Target, an 8-oxo-dGTP diphosphatase from Syntrophobacteraceae: MEDRDRAKQVTAAILLRGREVFIAQRPPGDRLAFRWEFPGGTVEEGETPEACLKREMEEEFGIQVQVLSFFARSLYRYDHGLIDLQAYRVRWTGGRLQPRVHAAVAWVPISRLDRYDLAPADRPFVQKLRCELDTKRK

Starting design, an 83-residue minibinder: QPIYLFPFEFRVPADDDDDDDDDDDEISISLTLALTSEELARYTPEELYEYFERILEKLIDDPEELEKALEKFMAALRAALQQ

Folding the sequences together gives this model.
Amino acid sequence: MEDRDRAKQVTAAILLRGREVFIAQRPPGDRLAFRWEFPGGTVEEGETPEACLKREMEEEFGIQVQVLSFFARSLYRYDHGLIDLQAYRVRWTGGRLQPRVHAAVAWVPISRLDRYDLAPADRPFVQKLRCELDTKRK
Amino acid sequence: QPIYLFPFEFRVPADDDDDDDDDDDEISISLTLALTSEELARYTPEELYEYFERILEKLIDDPEELEKALEKFMAALRAALQQ
């Protein structure tokens, strides 16, 4: 238990467009400023991770999404706390992309994700994305 | 508050790790930089130039494409500041 701080429950969106995935760059002044991430946010009390992700995508980008399925989980210890990052596949269903909090957004070929300075908790998702893309090529 | 968007689309060489059928072609990247009105008021144009130069130089290897993107950014920034 004592090495097992209460992990902050955080969501991430895996939003695909063909062979590209949506990522966003954290703003200046943030704890992980300028690191790229699969966007999402902290789950609030009484909120499911799916509801959280829908809310965060609308708040941060002005877009509506449908949560399709669980993608992967990353448990990572930062200096400021333990993060339980739960990624879900989503589909863009409405709204107009308007980044409201991030310094940048990008649609990036999955094959180039390792060129982006991703936040450490997000890095394990890259390999799974690459593996899924390779499987579909067969 | 208004959010100013600076969209870029640029081509980069296919990575050696790309195993697609036609990998000897360039690939396209869509990038949008975003600034709030507060950020535009807080930072000088020189600070914003250096900030976005640091972002773009990690993503654009070709110096001519990098310079074109930065010139496009500065023109859009100057237009936004005249508002």

The site centres on a target strand running from Ala103 to Pro109. Beside it lie the aromatic side chains of Phe34, Trp36 and Tyr116, a loop containing Gln98, Pro99 and Arg100, and a basic region that includes Arg19, Arg112, Arg115 and Arg137.

The starting binder pairs its second strand with the target strand, through backbone hydrogen bonds from Ser30, Thr32 and Ala34. Its first strand reaches the target's Pro99 loop, its second helix lies against the aromatic side chains, and an aspartate-rich loop faces the basic region.

Nothing here is measured in a lab: every structure and every effect on binding is a computed prediction. Each step is compared with the parent, the best design up to that point.

## Step 1: Ala34→Phe

Evaluated against the starting design, Ala34→Phe is predicted to hurt binding. In the parent, binder Ala34 makes a backbone hydrogen bond with target Ala103. The variant cannot be placed on the target with confidence. A phenyl ring may be too bulky where the two backbones run so close. Ala34 stays.

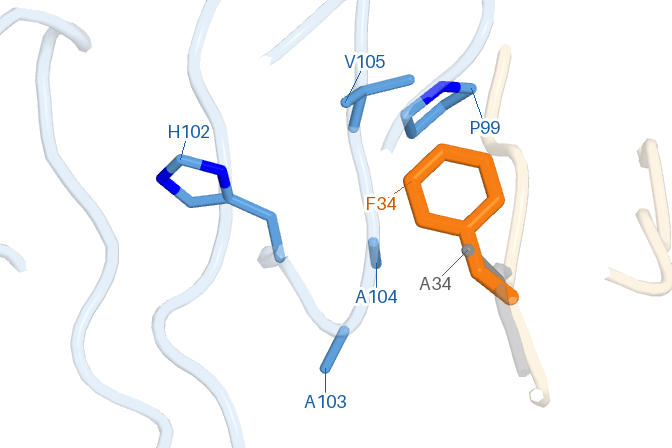
Binder Ala34→Phe, with the old side chain in gray, the new one in orange, and target residues including Pro99, His102 and Ala103 in blue. Each close-up shows one of several predicted models, with close polar atoms joined by dashes; the text follows the consensus of the predictions, so the two can differ.

## Step 2: Asp15→Leu

If Asp15→Leu is applied, predicted binding stays flat. Asp15, in the binder's acidic loop, forms a salt bridge with target Arg115 but also sits near the like charge of target Asp114. Leucine gives up both and rests against target Arg112, while binder Tyr51 gains a hydrogen bond to target Gln25. The gains and losses may cancel, and the parent is unchanged.

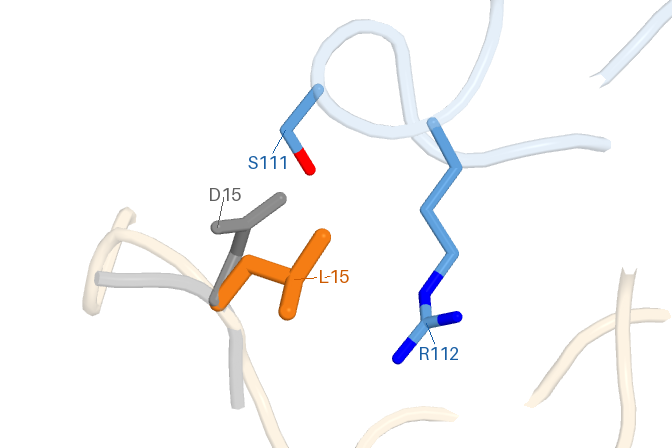
Binder Asp15→Leu beside target Ser111 and Arg112, with the old binder overlaid on the new pose.

## Step 3: Asp18→Glu

Consider Asp18→Glu, which neither raises nor lowers the predicted affinity. Binder Asp18 only grazes target Ser111, and the longer glutamate reaches it with a hydrogen bond. Such a bond from a probably flexible loop competes with water and may be worth little. The mutation is not kept.

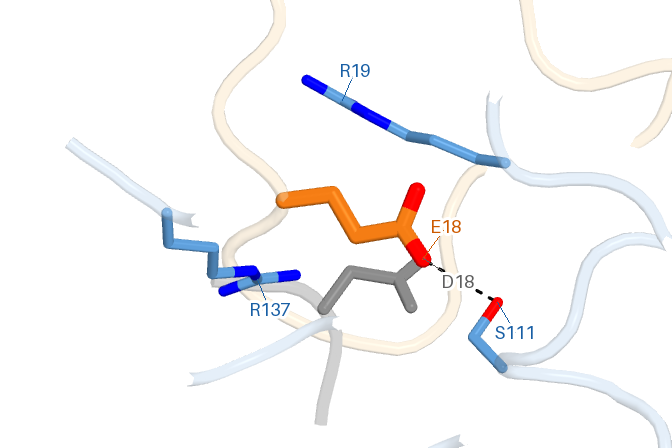
Binder Asp18→Glu near target Arg19, Ser111 and Arg137.

## Step 4: Leu59→Lys

For Leu59→Lys, the computed outcome is negative for binding. Leu59, on the binder's second helix, lies against target Tyr116. With lysine there, the model finds no reliable arrangement of the complex. The likely cost is replacing a greasy contact with a positive charge, close to target Arg115. Leu59 stays.

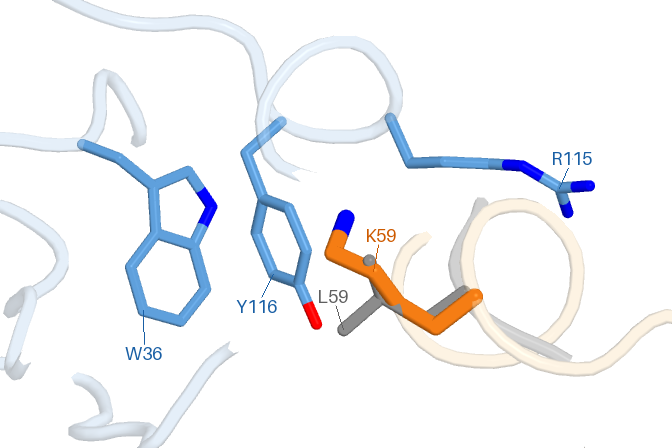
Binder Leu59→Lys with target Trp36, Arg115 and Tyr116.

## Step 5: Ile29→Lys

Ile29→Lys is expected to weaken the complex. Ile29, on the binder's pairing strand, makes only light contact with target Trp107, Pro109, Arg112 and Tyr116, yet the lysine variant has no dependable pose. Isoleucine may support the strand and shelter this patch, whereas lysine would bring a like charge toward Arg112. The parent stands.

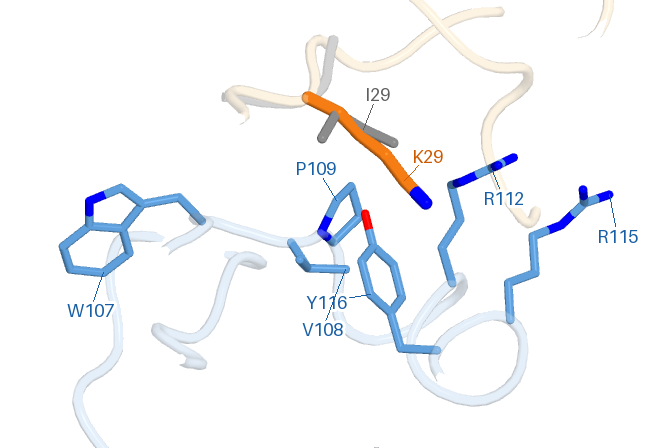
Binder Ile29→Lys among target Trp107, Pro109, Arg112 and Tyr116.

## Step 6: Asp17→Ser

With Asp17→Ser, predicted binding holds. Serine removes a binder charge that sits near target Asp114, but makes no lasting contact of its own. The repulsion is presumably mild in this loop. The mutation is not carried forward.

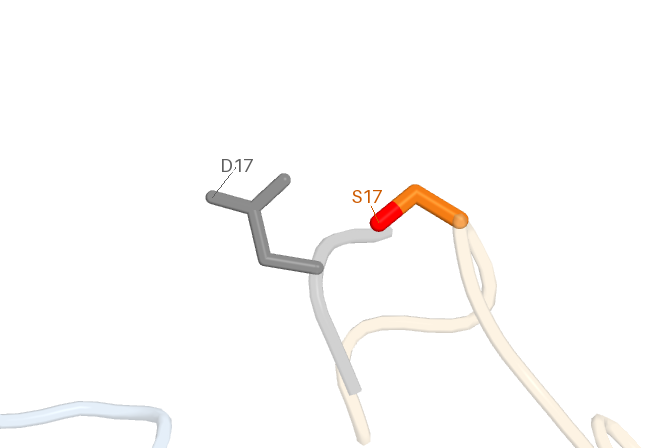
Binder Asp17→Ser, with no target residue close enough to be drawn.

## Step 7: Leu31→Tyr

On evaluation, Leu31→Tyr hurts predicted binding. Binder Leu31 sits between residues that pair with the target strand, and its side chain presses on target Trp36. The tyrosine variant does not settle into a trustworthy pose. The space beside Trp36 may suit a compact aliphatic group better than a long ring with a polar tip. Leu31 stays.

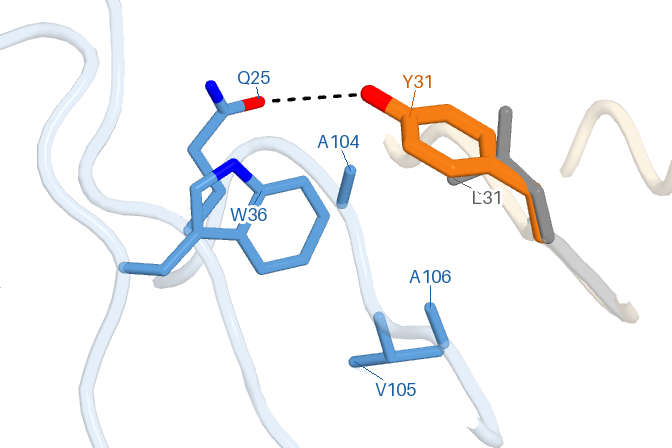
Binder Leu31→Tyr near target Gln25, Trp36 and Ala106.

## Step 8: Leu33→Ala

If Leu33→Ala is applied, binding is predicted to go down. Binder Leu33 just brushes target Ala103 and Ala104, but with alanine the binder's placement becomes uncertain. Such faint contacts hardly explain the loss, so the larger side chain may instead support the binder's own fold. The mutation is dropped.

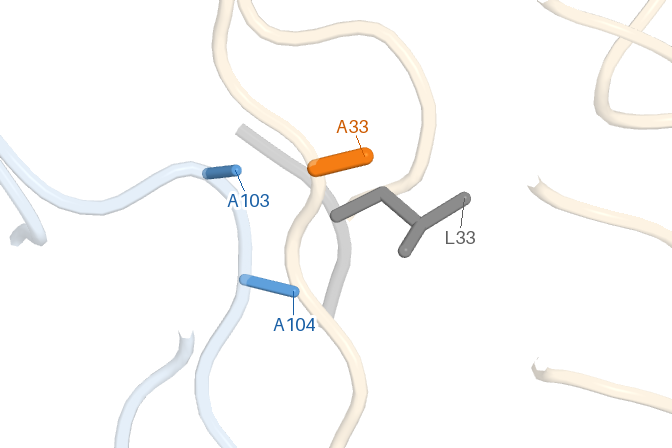
Binder Leu33→Ala opposite target Ala103 and Ala104.

## Step 9: Val12→Gln and Asp15→Ser

Consider Val12→Gln with Asp15→Ser: the modelled affinity is about that of the parent. On the binder's first strand, position 12 trades nonpolar contact with target Arg112 for a hydrogen bond to it. Ser15 loses both the salt bridge to target Arg115 and the repulsion from Asp114. As in step 2, Asp15 looks dispensable, though the separate effects are unknown here. Neither mutation is kept.

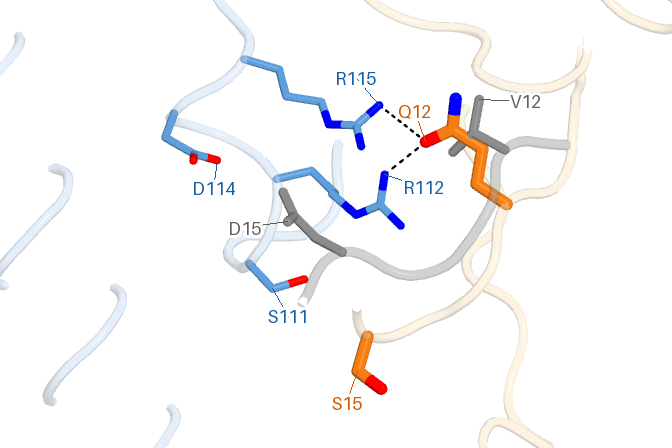
Binder Val12→Gln and Asp15→Ser with target Arg112, Asp114 and Arg115.

## Step 10: Asp20→Trp

The computed outcome for Asp20→Trp is flat for binding. Binder Asp20 forms a salt bridge with target Arg137, which tryptophan only skims. Elsewhere, binder Asp17 gains a salt bridge with target Arg130, and the bond from binder Tyr51 to target Gln25 reappears. A loop with so many aspartates can apparently replace one ion pair with another. The starting design remains the parent.

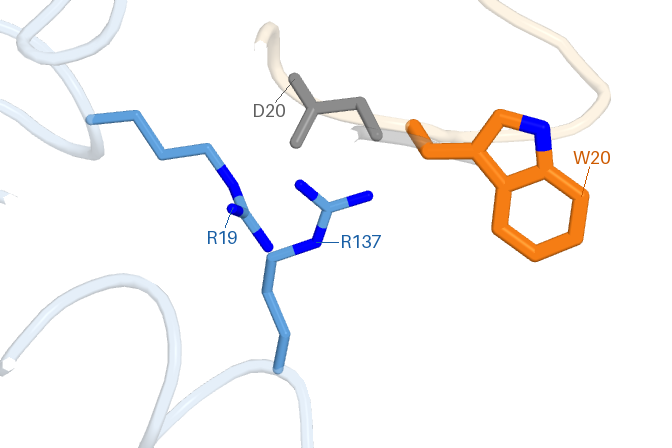
Binder Asp20→Trp near target Arg19 and Arg137.

## Step 11: Leu5→Tyr

Leu5→Tyr is expected to strengthen the complex. Leu5, on the binder's first strand, rests on target Pro99. Tyrosine keeps that contact, extends it to Gln98 and hydrogen-bonds to the Pro99 backbone. Aromatic rings stack well on proline, so broader packing together with a polar anchor plausibly explains the gain.

Elsewhere, binder Ile29 settles onto target Pro109, and binder Asp15 loses its salt bridge. The bond between binder Tyr51 and target Gln25 also forms, but it appears in flat steps too. The Tyr5 design becomes the parent.

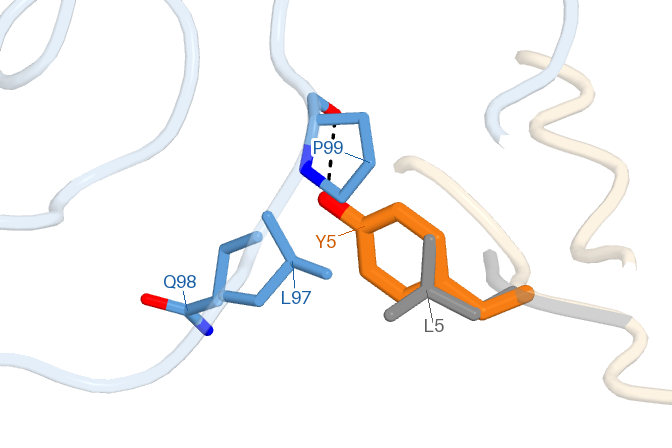
Binder Leu5→Tyr against target Leu97, Gln98 and Pro99.

## Step 12: Tyr51→Arg

With Tyr51→Arg, predicted binding improves. Tyr51, on the binder's second helix, lies against target Phe34 and hydrogen-bonds to Gln25. Arginine keeps the Phe34 contact without that bond, which again suggests the bond matters little. A cation–π interaction with the Phe34 ring could be responsible, but the contacts alone do not explain the gain. Arg51 joins Tyr5 in the parent.

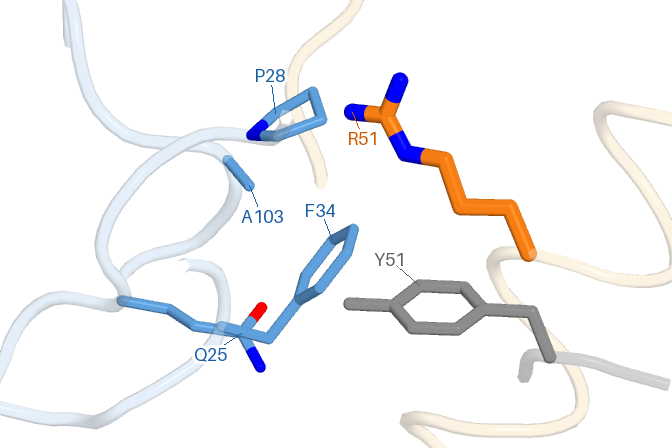
Binder Tyr51→Arg near target Gln25, Pro28 and Phe34.

## Step 13: Ser28→Thr

Evaluated next, Ser28→Thr neither helps nor hurts predicted binding. Either residue, on the binder's pairing strand, makes only glancing contact with target Glu20 and Pro109. The added methyl group seems to find nothing to fill. Ser28 stays.

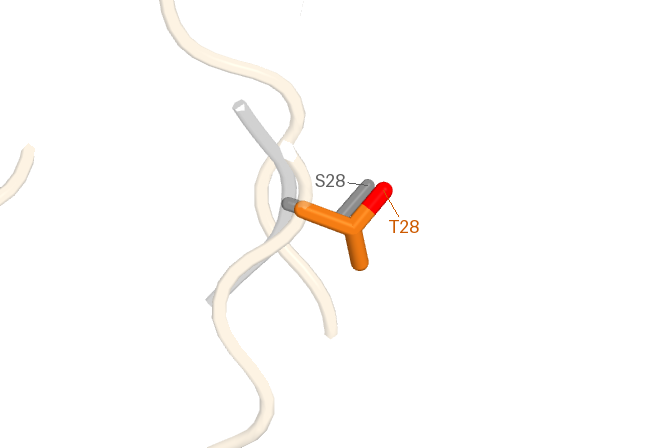
Binder Ser28→Thr, with no target residue near enough to appear.

## Step 14: Tyr5→Arg

If Tyr5→Arg is applied, predicted binding goes down sharply. Binder Arg5 still touches target Gln98 and hydrogen-bonds to the Pro99 backbone, but it loses the packing on Pro99 that both leucine and tyrosine provide. The hydrogen bond alone therefore seems insufficient, and a positive charge near target Arg100 may add to the cost. Tyr5 stays.

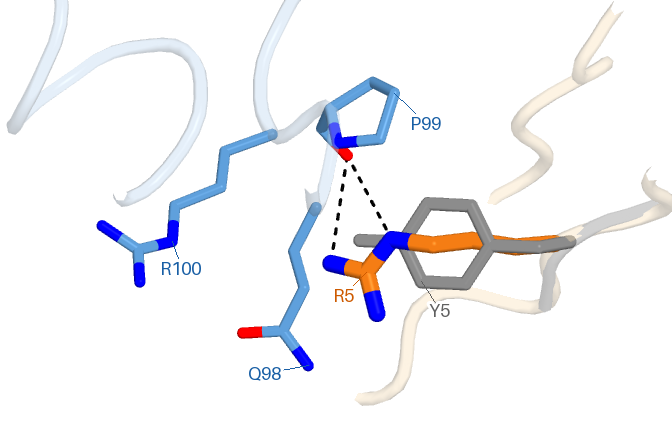
Binder Tyr5→Arg with target Gln98, Pro99 and Arg100.

## Step 15: Ile27→Glu and Leu33→Met

Consider Ile27→Glu with Leu33→Met, which together raise the predicted affinity. Binder Ile27 lies against target Pro109 and Arg112. Glutamate gives up the Arg112 contact but stays on Pro109, adding a salt bridge with target Arg19 and a hydrogen bond to Ser111. Binder Met33 grazes target Ala103 and Ala104 as leucine does, and retains the bulk that alanine lacks.

The visible new contacts belong to Glu27, whose charge suits this basic region. Neither mutation is tested alone, however, so the gain belongs to the pair. Both enter the parent.

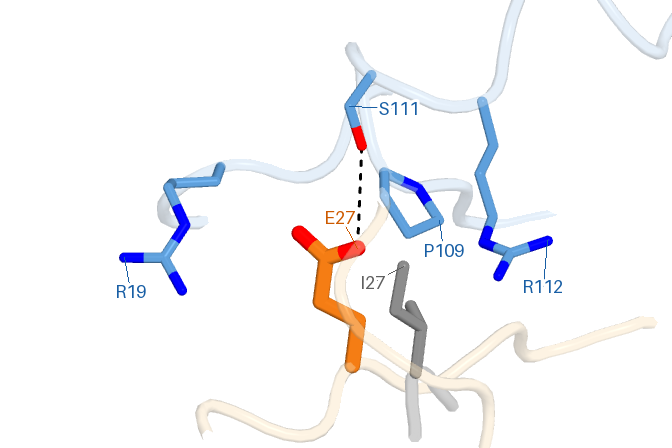
Binder Ile27→Glu among target Arg19, Pro109, Ser111 and Arg112.

## Step 16: Val12→Gln and Ser30→Thr

For Val12→Gln with Ser30→Thr, the computed outcome is negative for binding. Binder Gln12 now hardly reaches target Arg112, replacing valine's packing without the hydrogen bond seen in step 9. Binder Thr30 keeps serine's backbone pairing and side-chain contact with target Trp107.

Binder Ile55 gains contact with target Gln25, and binder Asp61 a salt bridge with target Arg112, but these do not make up the loss. Weaker contact at position 12 is a possible cause, though the threonine cannot be ruled out. Neither mutation is kept.

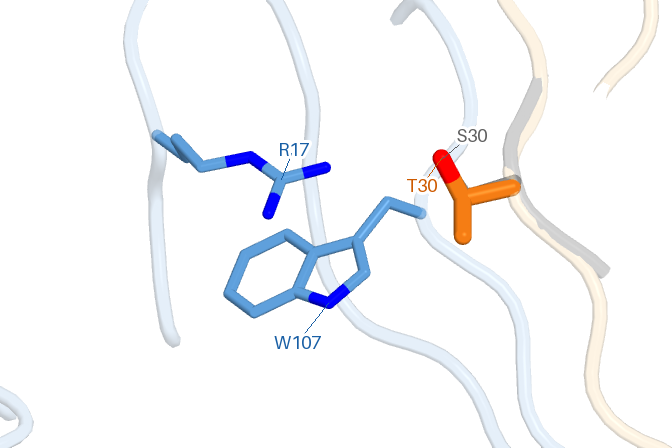
Binder Ser30→Thr beside target Arg17 and Trp107.

## Step 17: Leu31→Asn and Ile55→Ala

Leu31→Asn with Ile55→Ala is expected to weaken the complex greatly. In the parent, both binder residues press on target Trp36, Leu31 from the strand and Ile55 from the helix. The variant yields no convincing pose. Making one polar and shortening the other probably strips the tryptophan of its hydrophobic cover, although their shares cannot be separated. The parent is unchanged.

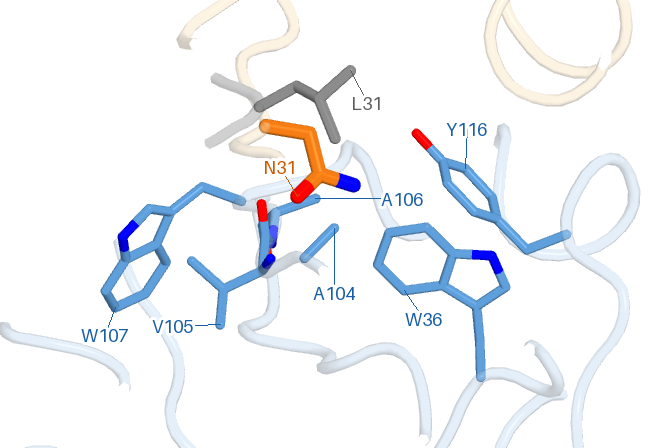
Binder Leu31→Asn near target Trp36, Ala106 and Tyr116.

## Step 18: Ser28→Thr

With Ser28→Thr, now on the parent carrying Glu27 and Met33, predicted binding holds. Both binder side chains only brush target Glu20, Trp107 and Pro109. Binder Leu59 gains a backbone hydrogen bond to target Arg112, with no clear benefit. Ser28 stays.

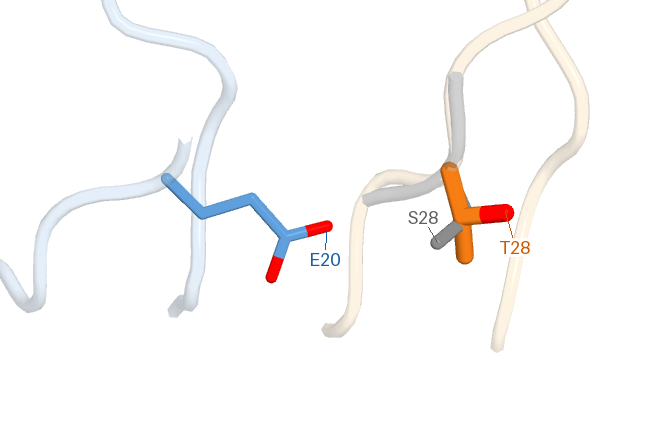
Binder Ser28→Thr near target Glu20.

## What this target wants

The best design comes from step 15 and carries Leu5→Tyr, Ile27→Glu, Leu33→Met and Tyr51→Arg. It is predicted to bind far better than the starting design, with a confidently modelled interface.

Final design: QPIYYFPFEFRVPADDDDDDDDDDDEESISLTMALTSEELARYTPEELYERFERILEKLIDDPEELEKALEKFMAALRAALQQ

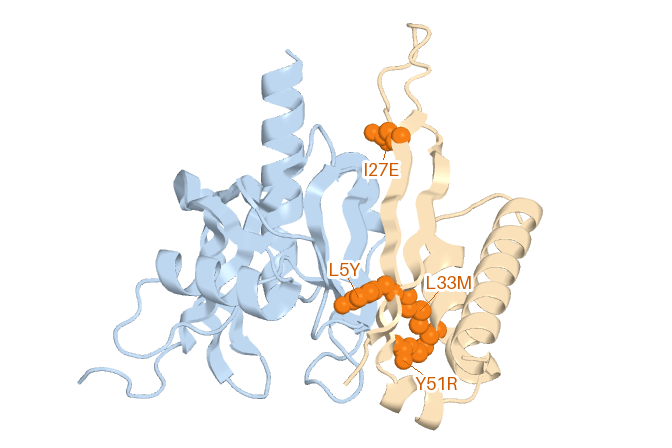
The whole final complex, with the target in pale blue, the binder in pale orange and the side chains that differ from the start as orange spheres.

The predictions favor a binder strand that pairs through positions 30, 32 and 34 with target Trp107, Val105 and Ala103. Along it, they prefer small alanine to phenylalanine at 34, and a sizeable nonpolar side chain at 33. Aliphatic residues appear to carry the neighbouring hydrophobic contacts: binder Leu31 and Ile55 on target Trp36, Leu59 on Tyr116, and Ile29 on Pro109.

Around this core, the predictions favor tyrosine at binder position 5 to cover target Pro99, and arginine at 51 against target Phe34. They also favor glutamate at 27, reaching target Arg19 and Ser111, at least in combination with Met33. Valine is the safer choice at 12, against target Arg112.

They disfavor positive charge at binder positions 5, 29 and 59, tyrosine at 31, alanine at 33, and thinning the nonpolar cover of target Trp36. The mutations tried in the acidic loop and at position 28 make little predicted difference, even when they add a hydrogen bond or exchange a salt bridge.